Scientist: We start with a 67-residue minibinder against an anti-sigma factor antagonist from Streptomyces.

The target sequence is MTSTQGTGRPDRLSVKEHTANGIRVVTLCGEIDHDVTDALRDAVLPAAGQDRPRTAVDLSAVTFMDSSGINVLVSAHQAADDAGGWLRVAGAQGPVLRVIRLVGLDAVIACHPTVEQALGS

The starting binder is GKKFKFSELSKEEIKKLTDEEFEDAFQELLDEYRENGKDLDEDSPEVRDLLDSFREAHKKIFGKNNQ

Predicted structure:
């Protein structure tokens, strides 16, 4: 994690991961901006060479997102799609949901109200 | 209505926003961020850069957004 390279710097983005029914669930907490782009990319991109990756990105605890986050999510979606899998987002609320709608991310990536719904397909 | 009630815009209306309408929708987003405690000074270069970056993201996803 990049939080240790300068010592004592607090993480702006917390990442947790678990697997449910063959789907990688990535839970994000905090703020997404250009300072955390590498951490976000590491969390949401499919592993190189993975066949049919399935990723659900839980945004329910994300309180801010700028275009750097949008661009990473678009790239991760494309990489998953190219490998025959998918990337879905879930749980965006408040201003993060409004960012998604304003930029049109929900026209490219399946956006569900909850992680449970993103997993239910 | 296309004015300034972002929650009422359809996806098709969002796709077709003019530059002025986009900025108006962005102002509603800023207001919501500030209501949730985010300290954003609307006159700052940081907010201007944020607006510009969201314009670019919208353009990338939908193509050109010109009238």
């Amino acid at each position: 994690m990049t939080s240790t390279q300068g010592t004592g710097r607090p993480d702006r983005l917390s990442v947790k991961e678990h697997t449910a029914n063959g789907i990688r669930v990535v839970t994000l907490c905090g703020e997404i901006d250009h300072d955390v782009t590498d951490a976000l990319r590491d969390a949401v991109l499919p592993a190189a060479g993975q066949d049919r990756p399935r990723t659900a990105v839980d945004l329910s605890a994300v309180t801010f997102m700028d275009s750097s986050g949008i661009n990473v999510l678009v790239s991760a979606h494309q990489a998953a799609d190219d490998a025959g899998g998918w990337l879905r987002v879930a749980g965006a609320q408040g201003p993060v949901l409004r960012v998604i709608r304003l930029v049109g991310l929900d026209a490219v990536i399946a956006c569900h109200p909850t992680v449970e719904q993103a997993l239910g397909s | 209505g296309k004015k300034f009630k972002f929650s009422e815009l359809s996806k098709e209306e969002i796709k077709k926003l003019t530059d002025e309408e986009f900025e108006d929708a962005f102002q509603e987003l800023l207001d919501e961020y500030r209501e949730n405690g985010k300290d954003l000074d609307e006159d700052s270069p940081e907010v201007r850069d944020l607006l510009d970056s969201f314009r670019e993201a919208h353009k990338k996803i939908f193509g050109k957004n010109n009238q």

How does it sit?

Colleague: All structures and outcomes here are computed predictions, not measurements. The binder's three helices and adjoining loops cover the target's helical stretch around P95 to V103, including the charged R98 and R101. They also reach target F64 to S67 on one side and G104 to V108 on the other. Each candidate mutates the parent, the best binder so far.

Scientist: Take L50->N + I61->L + F62->R, all in helix 3. L50 touches target D66, I61 meets target V103, G104 and V108, and F62 covers target G104 and A107.

Colleague: It scores below the parent. N50 hydrogen-bonds to target S67, L61 adds target L105, and R62 bonds to the backbone of target R101 but leaves A107. The new polar contacts may not repay the lost aromatic cover.

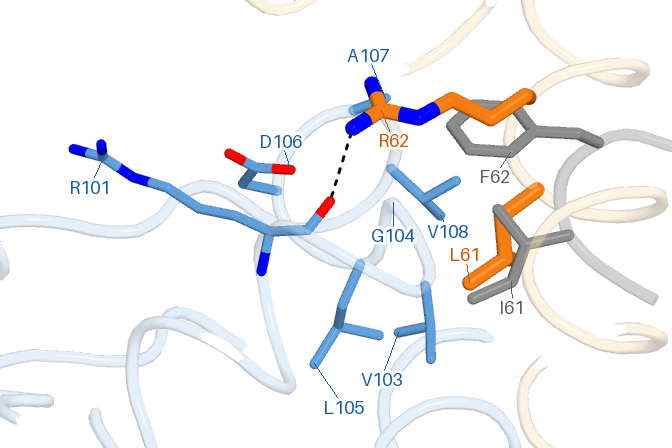
I61->L + F62->R near target R101 and V103 to V108, with old side chains gray, new ones orange and target residues blue. Only one of the repeated predictions is pictured each time, with dashes for its possible hydrogen bonds; a bond that most other predictions lack is treated as absent in the text.

Scientist: What about S7->E + E28->Q + K38->F? S7 grazes target R101, E28 has no lasting contact, and loop residue K38 salt-bridges target E31 and touches target F64.

Colleague: Predicted affinity is higher, so this becomes the parent. E7 forms a salt bridge with target R98, which Q28 brushes, and F38 lies against target E31, T63 and F64. Both the new charge pair and the broad ring plausibly help.

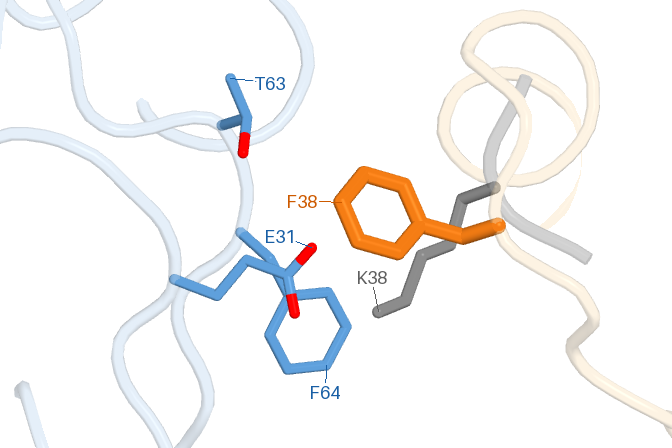
K38->F beside target E31, T63 and F64.

Scientist: And L9->Y + Y33->I + S53->Y? L9's backbone hydrogen-bonds to target R101, and S53 bonds to target S67. Y33, in helix 2, touches target F64 and P95 and bonds to target M65's backbone.

Colleague: That scores far below the parent, with no reliable placement from which to read contacts. Isoleucine cannot supply tyrosine's hydroxyl, though either added ring might also interfere.

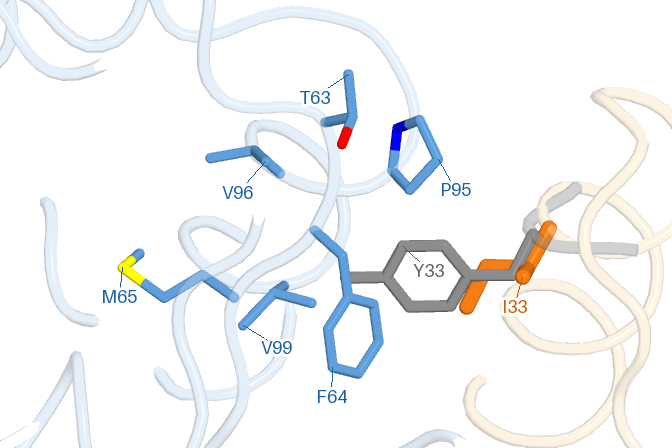
Y33->I near target F64, M65 and P95.

Scientist: Consider F38->S + F54->H. F38 covers target E31, T63 and F64, while F54, in helix 3, spans target D66, S67, V99 and V103.

Colleague: Predicted affinity is much lower. S38 makes no lasting contact, and H54 loses V99. Replacing both phenylalanines with polar residues probably sacrifices too much nonpolar burial.

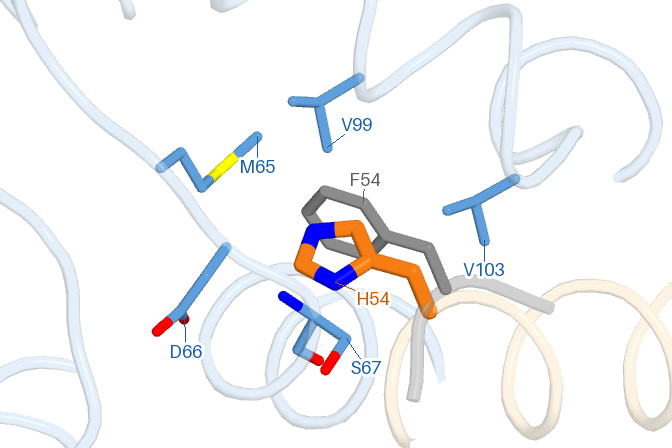
F54->H near target D66, S67, V99 and V103.

Scientist: How does Q28->N + F62->L fare? Q28 just brushes target R98, and F62 lies over target G104 and A107.

Colleague: It comes in below the parent. N28 still brushes R98, but L62 keeps only G104. Glycine and alanine leave a shallow surface that a flat ring may cover better.

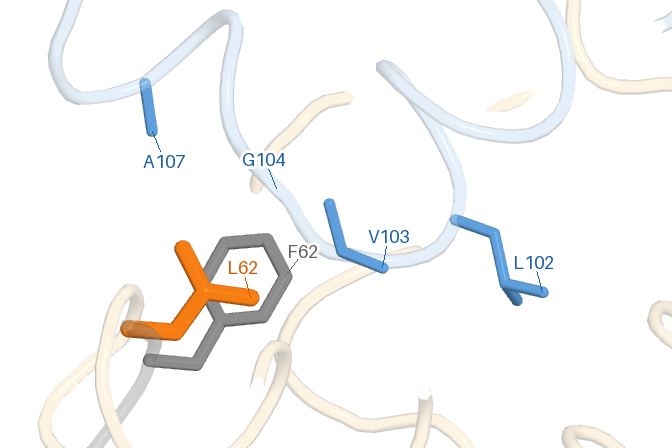
F62->L beside target G104 and A107.

Scientist: Next is K11->Q + L50->M. K11, in helix 1, skims target D106, and L50 rests against target D66.

Colleague: This scores above the parent and replaces it. Q11 settles against target A107, while M50 only grazes target F64 and D66. Neutral glutamine may sit more comfortably than lysine near target R101, but either mutation could be responsible.

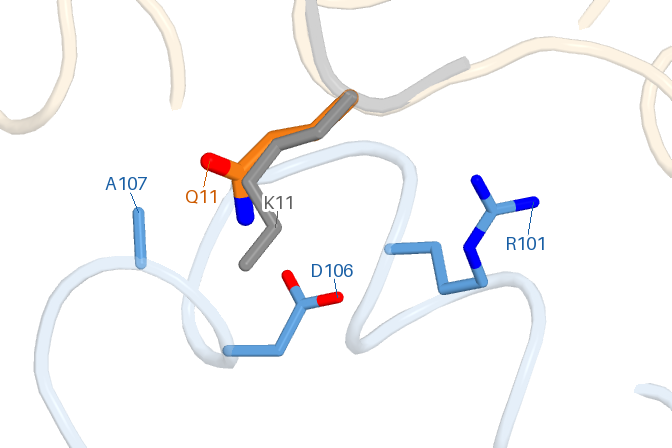
K11->Q near target R101, D106 and A107.

Scientist: Suppose F6->W + F54->Y. Loop residue F6 touches target R98, R101 and L102, and F54 touches target D66, S67, V99 and V103.

Colleague: Predicted affinity is lower. Both rings keep those partners, and Y54 adds a hydrogen bond to target M65's backbone. Binder E32 loses target G94, but the contacts don't clearly explain the decline.

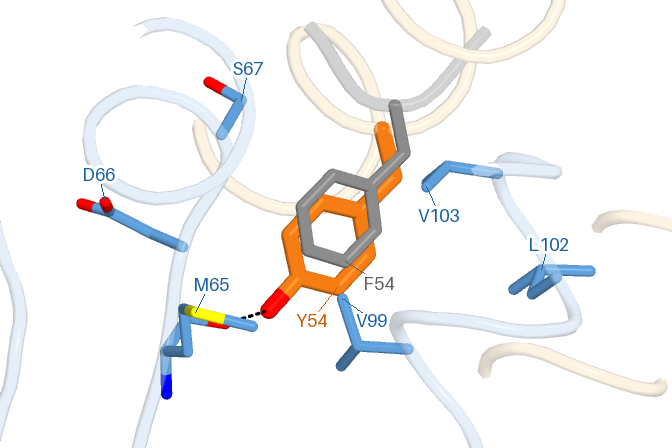
F54->Y near target M65 to S67, V99 and V103.

Scientist: And F6->Y + F22->Y? F6 has those same partners, and F22, in helix 2, leans on target L102.

Colleague: The parent scores above it. Y22 adds a bond to L102's backbone, but Y6 retains only R98, and binder I14 loses target R101. Hydroxyls are costly to bury and may disturb the fit around L102.

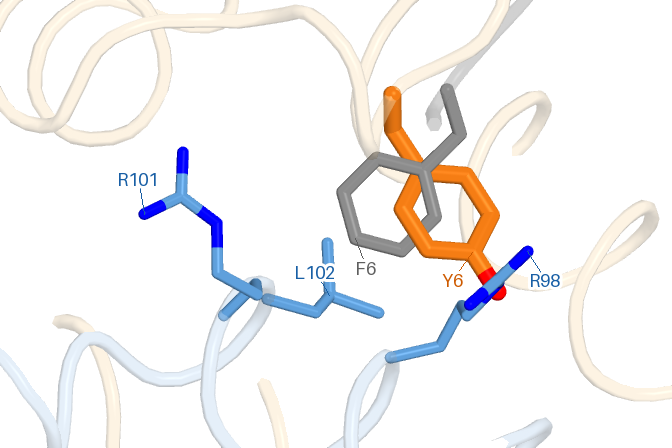
F6->Y beside target R98, R101 and L102.

Scientist: What happens with E7->Q + F54->M + H58->Q? E7 salt-bridges target R98, F54 spans target D66 to V103, and H58 lightly touches target L102 and V103.

Colleague: The candidate scores below the parent. Q7 trades the salt bridge for a hydrogen bond, and Q58 rests on V103. M54 meets V99, L102 and V103 but abandons D66 and S67. Losing either the charge or the ring's breadth could account for it.

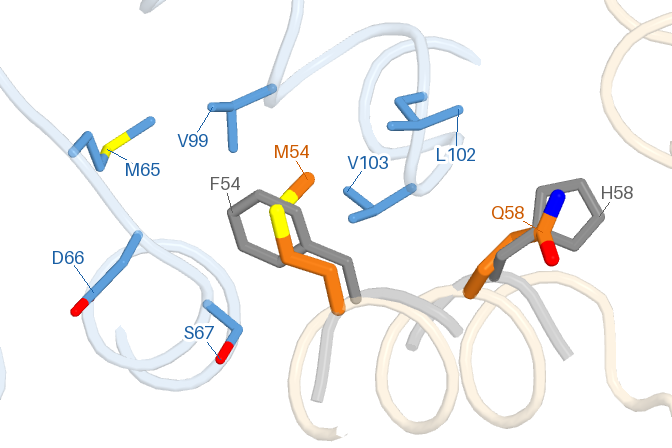
F54->M + H58->Q near target D66, S67, V99, L102 and V103.

Scientist: Take I14->V + A25->R + M50->L. I14, in helix 1, sits against target R101 and L102. A25 grazes L102, and M50 grazes target F64 and D66.

Colleague: Predicted affinity ends up lower. V14 hardly reaches its partners, R25 still only grazes L102, and L50 meets D66. Binder F6 loses R101 and L102, and binder E7 loses its salt bridge, suggesting that this whole edge loosens.

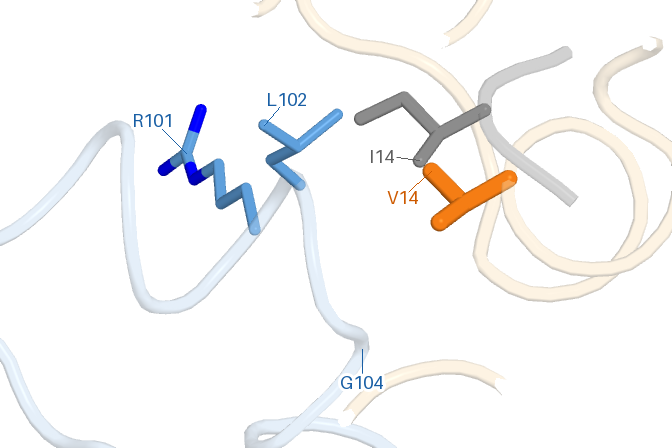
I14->V beside target R101, L102 and G104.

Scientist: How about F38->L + M50->L? F38 reaches target E31, T63 and F64, whereas M50 makes only glancing contacts.

Colleague: It scores below the parent. L50 touches target D66 and binder S53 bonds to target S67, but L38 holds only F64. As with serine there, the ring's wider coverage seems to be missed.

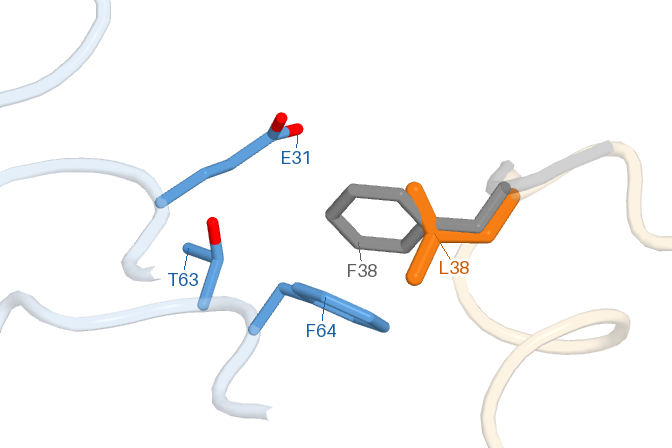
F38->L beside target E31, T63 and F64.

Scientist: Now I14->Y + Y33->S. I14 contacts target R101 and L102, while Y33 meets target F64, P95 and V99 and bonds to target M65's backbone.

Colleague: The score falls far below the parent's. Y14 keeps both partners, but S33 merely skims P95. Serine's hydroxyl is presumably too close to its own backbone to reach M65, and nothing replaces the ring.

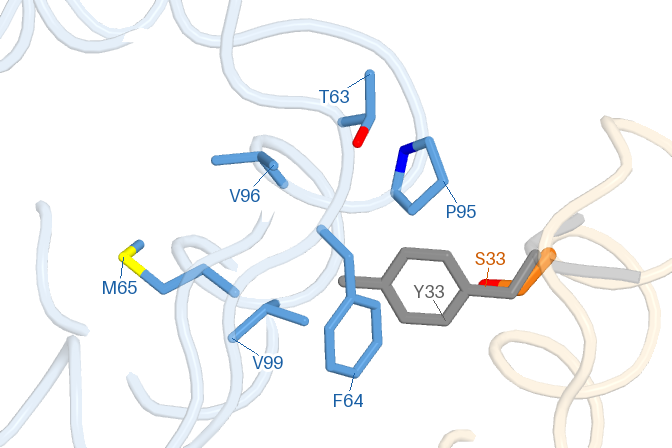
Y33->S near target F64, M65, P95 and V99.

Scientist: What of F6->L + L29->V? F6 touches target R98, R101 and L102, and L29, in helix 2, touches target R98 and V99.

Colleague: Predicted affinity is higher, making this the parent. L6 keeps R98 and L102, and V29 keeps R98. Binder E7 now also lies against R98, and binder A25 against L102. Smaller nonpolar side chains may let their neighbors settle closer.

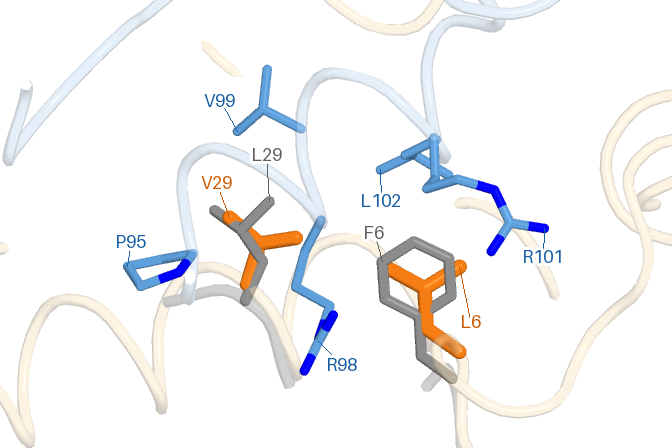
F6->L + L29->V near target R98, V99, R101 and L102.

Scientist: Consider V29->L + V47->A + F54->L. V29 touches target R98, V47 has no regular partner, and F54 covers target D66, S67, V99 and V103.

Colleague: This one scores below the parent. L29 adds target P95 and V99, but binder A25 loses target L102. A47 stays out of contact, and L54 keeps only S67 and V103, so leucine probably underfills that site.

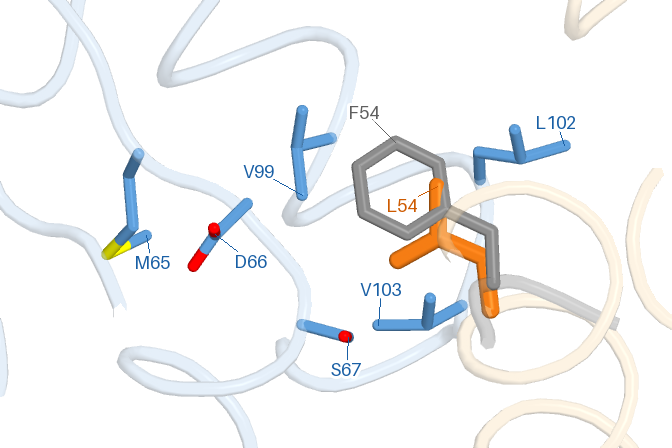
F54->L near target D66, S67, V99 and V103.

Scientist: And L9->I + F62->I? L9's backbone bonds to target R101, and F62 covers target G104 and A107.

Colleague: Predicted affinity is lower than the parent's. I9 preserves the bond, while I62 just skims target V103 and G104. Losing A107 again makes the missing ring the likelier cause.

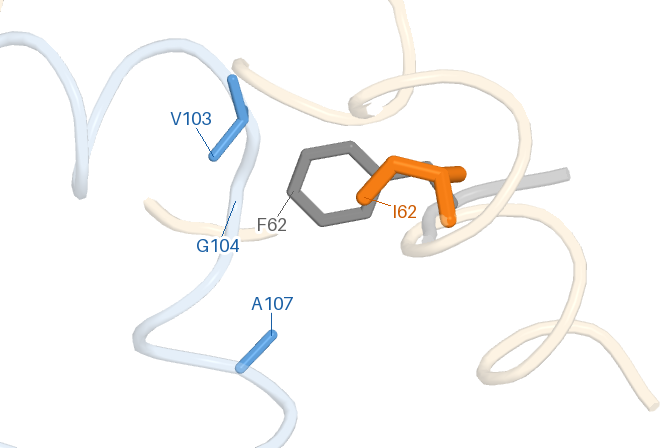
F62->I beside target V103, G104 and A107.

Scientist: Next, L9->I + F26->D + E32->D. L9 has its backbone bond to target R101. In helix 2, F26 grazes target L102, and E32 touches target P95 and salt-bridges target R98.

Colleague: It scores well below the parent. D32 keeps the salt bridge, but I9 and D26 have no lasting contacts. F26 may support the binder's own core, where a charge would be costly.

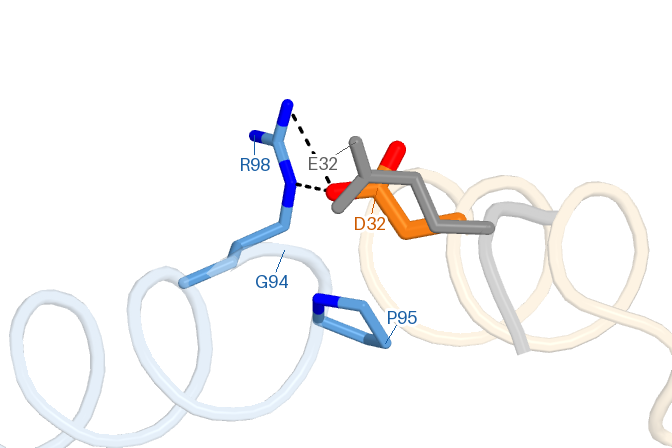
E32->D near target G94, P95 and R98.

Scientist: What does Q11->D + I14->A + V29->A do? Q11 touches target A107, I14 target R101 and L102, and V29 target R98.

Colleague: Predicted affinity is far lower. D11 gains a salt bridge with R101, and A29 still touches R98. However, A14 hardly reaches R101, and binder L6 and A25 lose R98 and L102 respectively. The alanines likely remove too much nonpolar bulk.

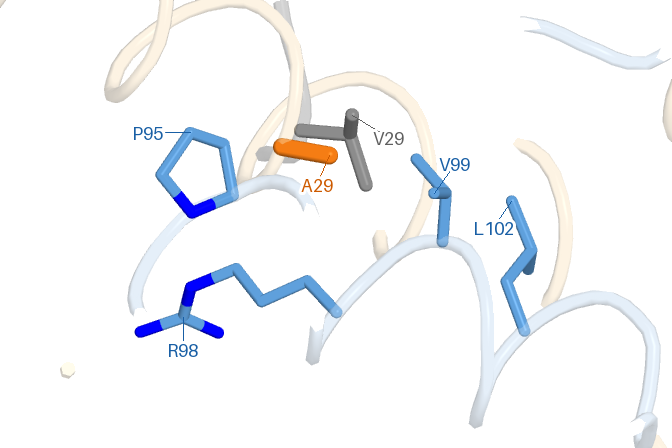
V29->A near target P95, R98, V99 and L102.

Scientist: Take L9->K + F62->L, where L9 bonds through its backbone to target R101 and F62 lies on target G104 and A107.

Colleague: The parent scores above this candidate. K9 loses the bond, perhaps repelled by the arginine, and L62 again misses A107. Either loss could matter.

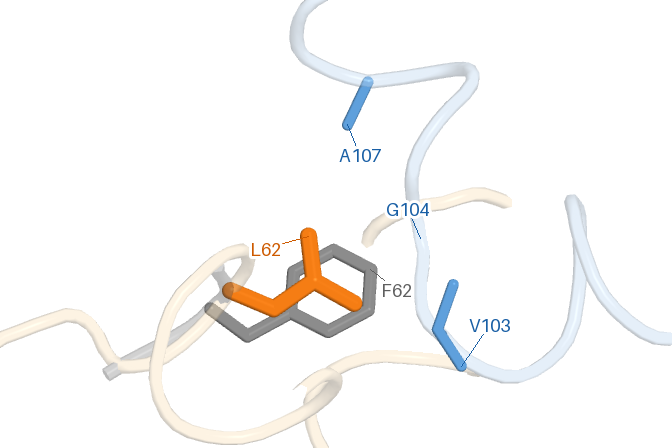
F62->L near target V103, G104 and A107.

Scientist: How about F26->M + E32->N? F26 brushes target L102, while E32 meets target P95 and pairs with target R98.

Colleague: It scores far below the parent. M26 gains contact with L102, and N32 keeps P95 but offers R98 only a hydrogen bond. The lost charge may matter, though aspartate kept it in another poor candidate. Both remove F26, which points to a possible structural role for that ring.

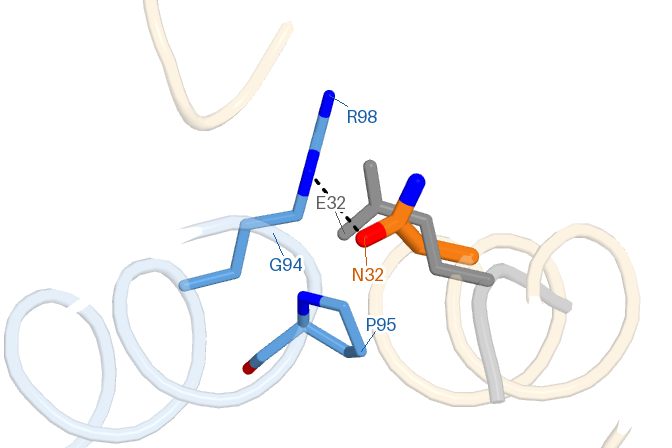
E32->N near target G94, P95 and R98.

Scientist: Which design is best overall?

Colleague: The one carrying F6->L + S7->E + K11->Q + E28->Q + L29->V + K38->F + L50->M. It scores far above the start, with a confidently predicted interface.

Its sequence is GKKFKLEELSQEEIKKLTDEEFEDAFQQVLDEYRENGFDLDEDSPEVRDMLDSFREAHKKIFGKNNQ

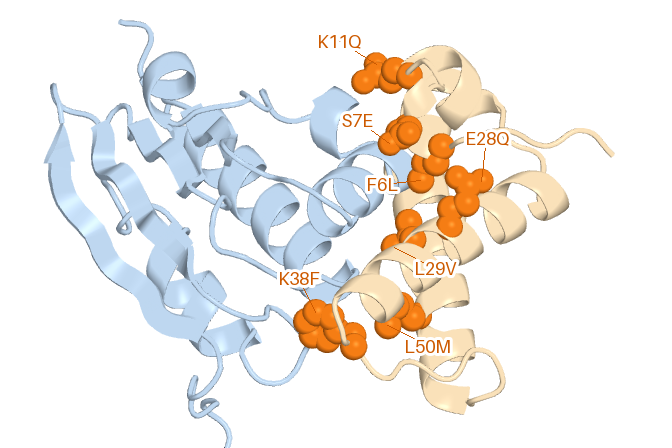
The final complex, with the target pale blue, the binder pale orange and side chains that differ from the start as orange spheres.

Scientist: So what does this target want from a binder?

Colleague: Mutations came in groups, so individual roles are inferences. The predictions favor broad aromatic coverage: binder F38 over target E31, T63 and F64, binder F54 between target S67 and the V99/V103 surface, and binder F62 over target G104 and A107. Binder Y33 supplies both a ring against target F64 and P95 and a hydrogen bond to target M65's backbone.

Around target R98, R101 and L102, they favor medium-sized nonpolar side chains at binder L6, I14 and V29, with binder E7 and E32 pairing with R98. Binder L9 holds R101 through its backbone, and binder Q11 rests on A107.

They argue against replacing those aromatics or binder F26, enlarging binder position 6, and trimming binder positions 14 and 29 to alanine. Above all, they discourage giving up nonpolar fit for an extra polar contact.